# Designing a minibinder for a Micrococcaceae YybH family protein

Target sequence: MDSFLNDGPGLVLGAYSATVDGKNLTDYTGLYAPDVHVYDAWGKFEYVGAEAWQAMAADWYGSLGTETVRLDFADVRVLAGEKVAMISTAATSTAFSADRGKLRSLTNRMTMGLELRGSRWLIVHEHSSLPIDMETGQGVFRS

Starting binder, 72 residues: SEERERMYRVAQLAKELAAERGLFPLFFKLDPEDDGSFKLYIYYEDGVKTVHIAPDHTEEEAREIVERVLSQ

The site on this YybH family protein has a helical side, including D59, G62 and S63, next to strand residues R104 and L106 and loop residues such as D40, W42, E67 and F141. The binder meets it with its first helix and two strands. All structures are computed, and every statement about binding rests on a prediction for the interface, not on a measurement.

Each round changes the parent, the best design so far. Changes are always in the binder, and the contact partners named are always in the target.

## Round 1: Y8W

Y8, in the binder's first helix, hydrogen-bonds to target D59 and rests against D59 and G62. With tryptophan here, the design is expected to be a stronger binder, and it becomes the parent.

W8 keeps those contacts. Nearby, binder A11 and Q12 settle against S63, and Q12 hydrogen-bonds to the G62 backbone. Glycine leaves the target helix exposed, and the broader ring probably covers that flat patch better.

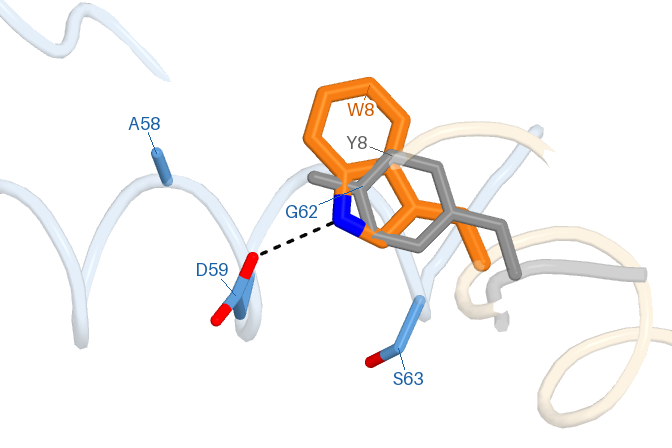
Y8W beside target A58, D59, G62 and S63, with the old side chain gray, the new one orange and the target's residues blue. Here and below, any dashes link polar atoms that lie close in one sampled model; some don't hold up in repeat predictions, and the text doesn't count them.

## Round 2: W8A/Y43F/Y44F

W8 lies over target D59 and G62. On the binder's second strand, Y43 contacts W42 and Y44 grazes F141. The variant scores far below the parent.

A8 reaches only G62, and Q12 loses its backbone hydrogen bond, while F43 keeps W42 and adds F141. The missing indole is the likeliest cause, though this round cannot separate the changes.

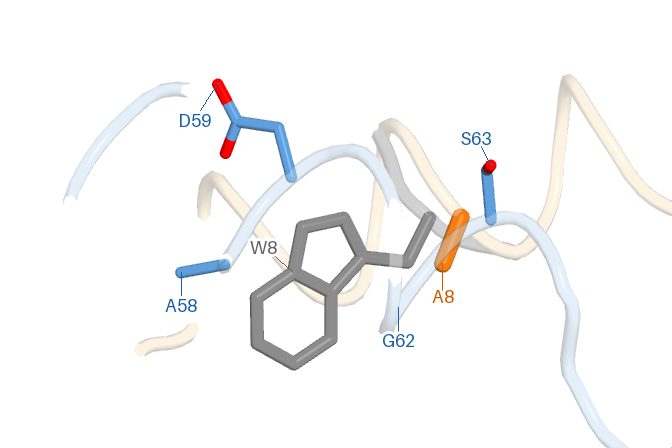
W8A with target A58, D59, G62 and S63.

## Round 3: W8K

Lysine replaces the ring that covers target G62 and hydrogen-bonds to D59. Predicted affinity is much lower.

The model finds no reliable binding arrangement. Lysine could in principle pair with D59, but a thin, flexible chain seems a poor substitute for a flat aromatic surface.

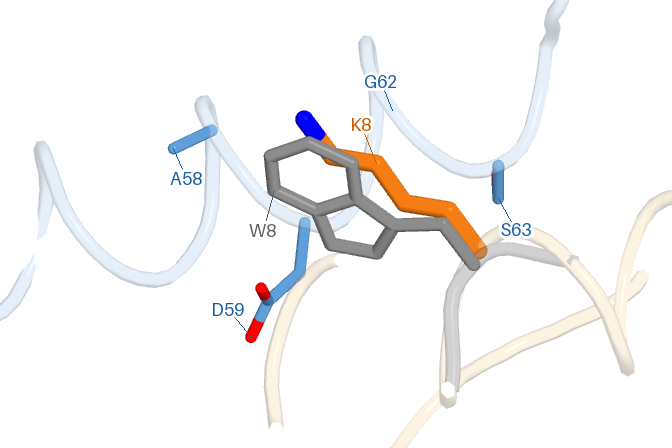
W8K overlaid on the parent's pose, near target A58, D59, G62 and S63.

## Round 4: R4Y/W8R/Q12S

All three positions face the target helix. R4 forms a salt bridge with D59, W8 covers D59 and G62, and Q12 bonds to the G62 backbone while touching S63 and G65. The predicted effect is strongly negative.

The complex cannot be modelled with confidence. The result fits a need for an aromatic ring at position 8, but the other changes may contribute.

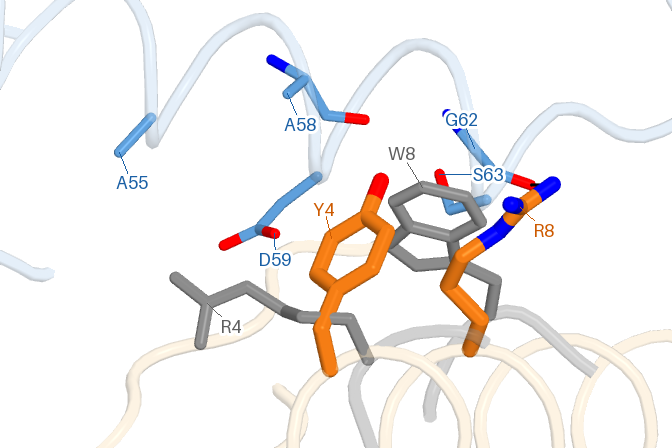
R4Y and W8R with target A55, A58, D59, G62 and S63.

## Round 5: F28L

F28, on the binder's first strand, lies against target R104. The leucine variant is expected to be a weaker binder.

L28 has no lasting contact with the target. An aromatic face can stack against arginine's charged group, which the smaller, aliphatic leucine presumably cannot match.

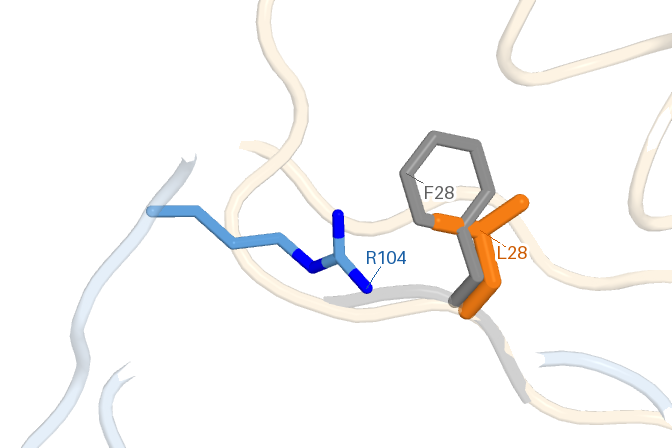
F28L next to target R104.

## Round 6: F27L/Y41R/Y43F/Y44F

Binder F27 contacts target W42 and L106, and Y43 also touches W42. Y41 has no stable partner, and Y44 only brushes F141. This combination scores above the parent and replaces it.

L27 and F43 preserve the hydrophobic contacts, R41 reaches target G43, and binder K29 picks up M56. The strands may fit more snugly around W42, but no single change can be credited.

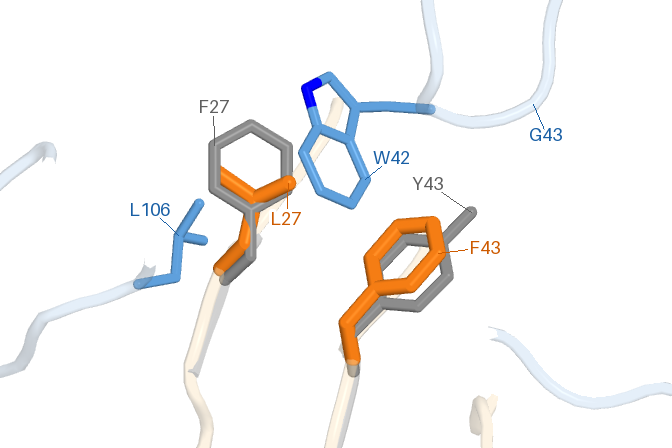
F27L and Y43F with target W42, G43 and L106.

## Round 7: L27S/L30F/R41Q/F44L

L27 sits against target W42 and L106, and R41 against G43. L30 lightly touches D59 and S63, as F44 does F141. Predicted affinity is far lower.

No dependable pose emerges. A small polar serine at a hydrophobic contact is a plausible cause, although it comes with three other changes.

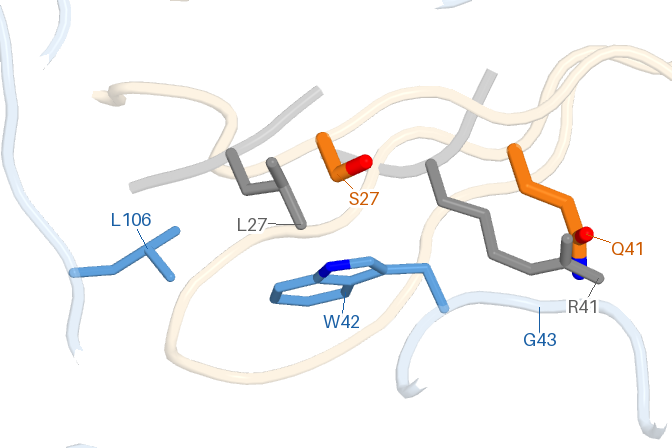
L27S and R41Q near target W42, G43 and L106.

## Round 8: L26M/L30M/D31N/E45R

L26 contacts target L106 and F141. The others make only glancing contact: L30 with D59 and S63, D31 with W42, K44 and Y47, and E45 with G139 and F141. The design is expected to be a much weaker binder.

M26 keeps F141 but loses L106, N31 has no steady partner, and M30 and R45 stay marginal. Hydrogen bonds from binder Q12 to G62 and K29 to Y47 also disappear. The interface appears to loosen broadly, with no one change clearly responsible.

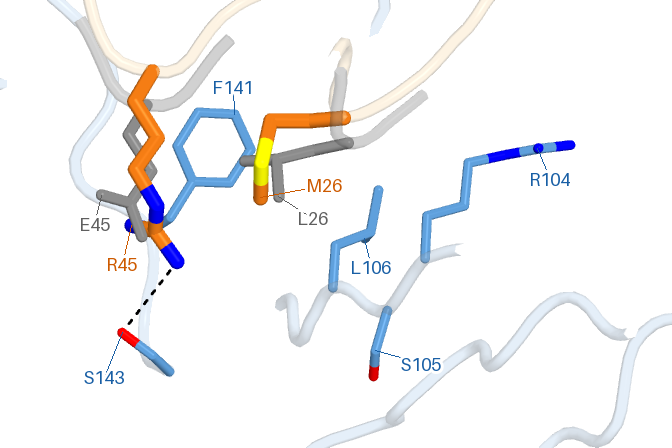
L26M and E45R with target R104, S105, L106, F141 and S143.

## Round 9: W8A

Alanine is now the only change, replacing the ring over target D59 and G62. The predicted effect is negative.

A8 retains only G62. Binder M7 loses D59, and Q12 loses its bond to the G62 backbone. This suggests that tryptophan both supplies contact and holds its helix neighbors in place.

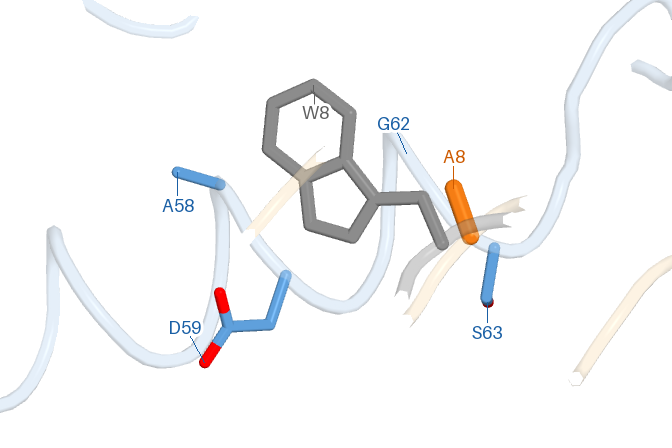
W8A beside target A58, D59, G62 and S63.

## Round 10: F28L

F28 still rests on target R104, now in a parent carrying the strand changes of round 6. The variant scores below that parent.

L28 again makes no stable contact, and binder L26 and L27 both lose L106. The phenylalanine may help seat this whole stretch of strand.

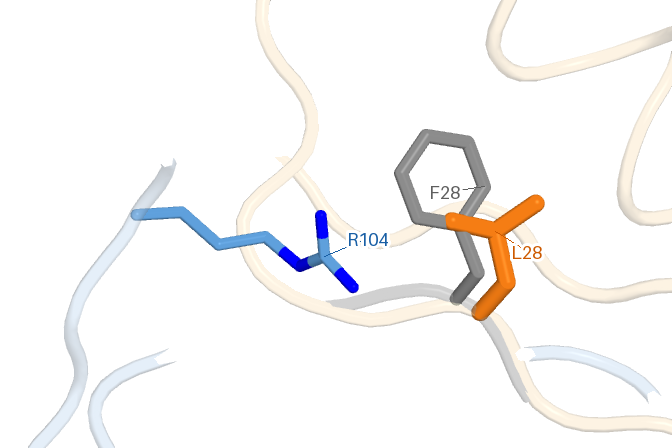
F28L with target R104.

## Round 11: M7R/E16R/L27F

Binder M7 touches target D59, E16 has no regular partner, and L27 contacts W42 and L106. Predicted affinity is essentially unchanged, so the parent stays.

R7 adds a salt bridge to D59, R16 makes no steady contact, and F27 keeps both partners. Binder K29 trades its salt bridge with D40 for a hydrogen bond to the W42 backbone. Gains and losses may cancel.

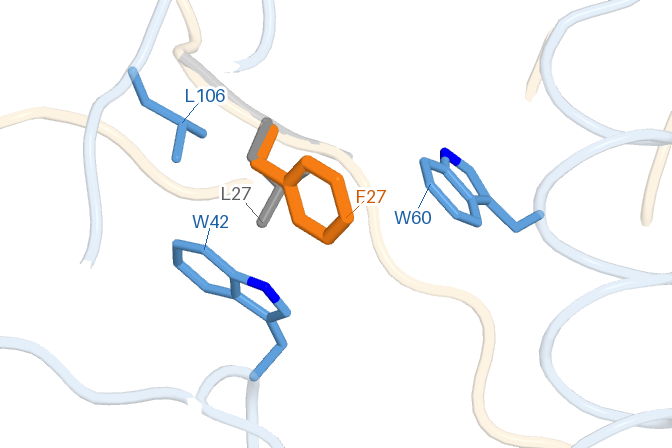
L27F among target W42, W60 and L106.

## Round 12: A11D/K15E/R41K/F43V

A11 sits against target S63. K15 bonds to the S63 backbone and forms a salt bridge with E67, though it is also near the like-charged R104. R41 touches G43, and F43 touches W42. The variant scores well below the parent, a large drop.

Its placement on the target is uncertain. Two new acids near target D59 and E67 could be repelled, and valine offers W42 less surface, but these effects cannot be told apart.

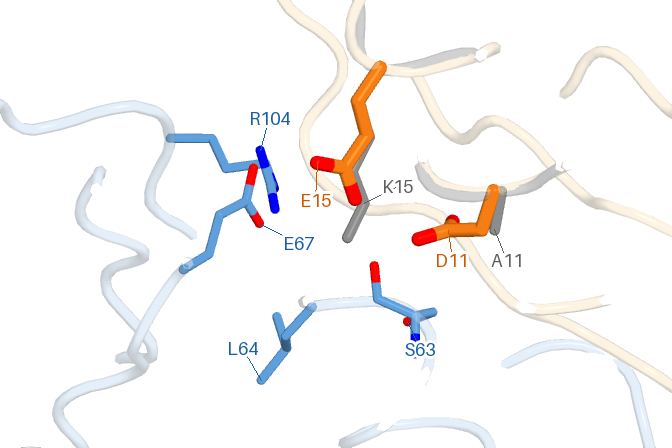
K15E and A11D overlaid on the parent's pose, near target S63, L64, E67 and R104.

## Round 13: M7R

M7, which leans on target D59, is changed on its own. The predicted effect is about neutral, and the parent is kept.

R7 forms a salt bridge with D59, but binder R4 loses its own, and W8 no longer lies against that residue. The new charge pair seems merely to replace the old one.

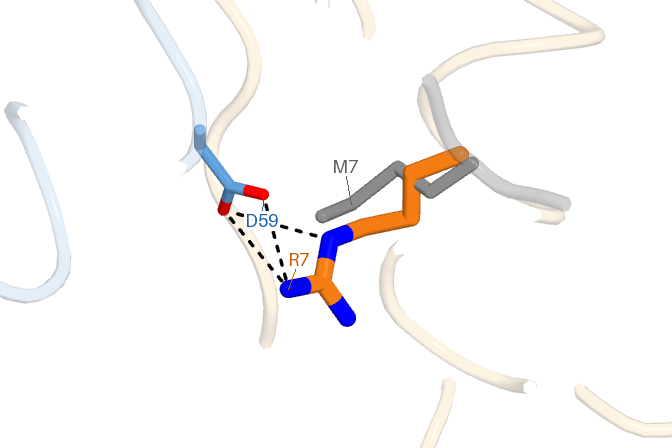
M7R next to target D59.

## Round 14: W8A/L27F/E45Q

W8 covers target D59 and G62, L27 contacts W42 and L106, and E45 skims G139 and F141. This design is expected to be a far weaker binder.

A8 shows the same losses as in round 9, while F27 and Q45 keep their predecessors' contacts. Removing tryptophan probably accounts for part of the drop. Binder L26 also loses L106, but the contacts do not clearly explain why the fall exceeds that of W8A alone.

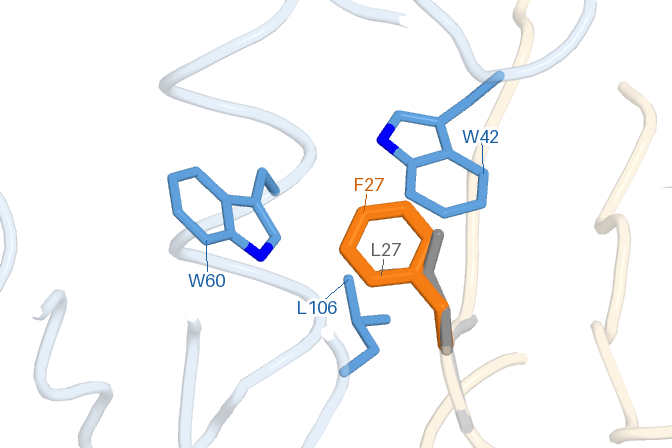
L27F with target W42, W60 and L106.

## Round 15: M7R/E16R/E45Q

M7 contacts target D59, E16 has no steady partner, and E45, in a binder loop, just reaches G139 and F141. Predicted affinity is higher, and all three changes are carried forward.

R7 lies against D59 and forms a salt bridge with it, R16 remains without a partner, and Q45 now rests on F141. A neutral amide may suit that aromatic ring better than a carboxylate. Since M7R made no difference in rounds 11 and 13, E45Q is a reasonable candidate for the gain, but it is never tested alone.

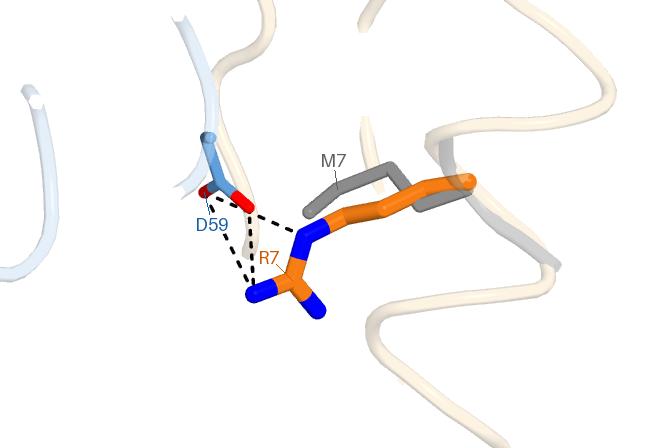
M7R with target D59.

## Round 16: K15M/F28D/Q45S

K15 pairs with target E67 and the S63 backbone, F28 lies on R104, and Q45 on F141. The predicted effect is strongly negative.

The model cannot place this variant confidently. Methionine cannot form the salt bridge, serine is shorter than glutamine, and aspartate removes the ring, even if its charge complements R104. Any of these could contribute.

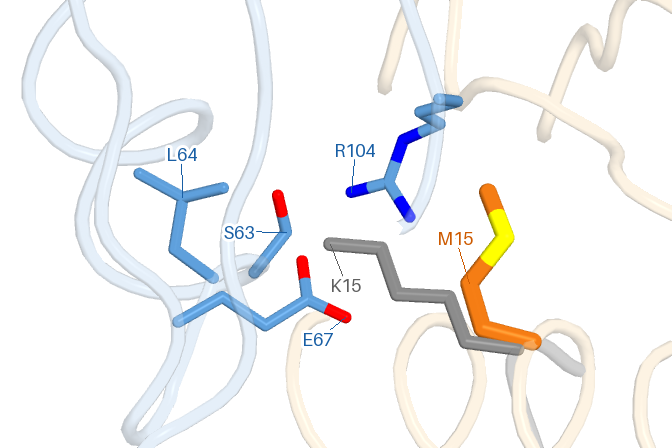
K15M overlaid on the parent's pose, near target S63, L64, E67 and R104.

## The resulting design

The best design is the one from round 15, carrying M7R/Y8W/E16R/F27L/Y41R/Y43F/Y44F/E45Q. It is expected to be a much stronger binder than the start, and its interface is modelled with confidence.

Final sequence: SEERERRWRVAQLAKRLAAERGLFPLLFKLDPEDDGSFKLRIFFQDGVKTVHIAPDHTEEEAREIVERVLSQ

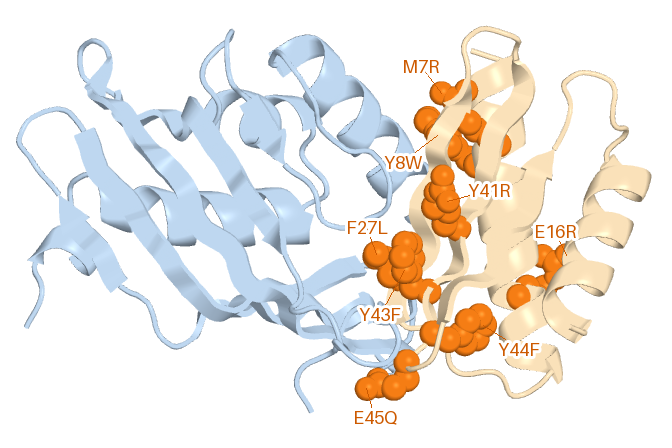
The final complex, with the target pale blue, the binder pale orange and side chains that differ from the start as orange spheres.

## What this target wants

The predictions most clearly favor two aromatic binder residues: tryptophan at position 8, over target D59 and G62, and phenylalanine at 28, against R104. Alanine or lysine at 8 and leucine at 28 each lower predicted affinity on their own.

The remaining preferences rest on modelled contacts and grouped changes. Hydrophobic side chains at binder positions 26, 27 and 43 cover target F141, L106 and W42, with leucine or phenylalanine tolerated at 27 and neutral Q45 also meeting F141. Binder K15 and K29 pair with target E67 and D40, while A11 and Q12 fit against S63 and the G62 backbone. Arginine at 7 pairs with D59 but brings no predicted gain alone.

The predictions argue against trading either key ring for a charge. More tentatively, they disfavor acids at 11 and 15 and small side chains facing target W42.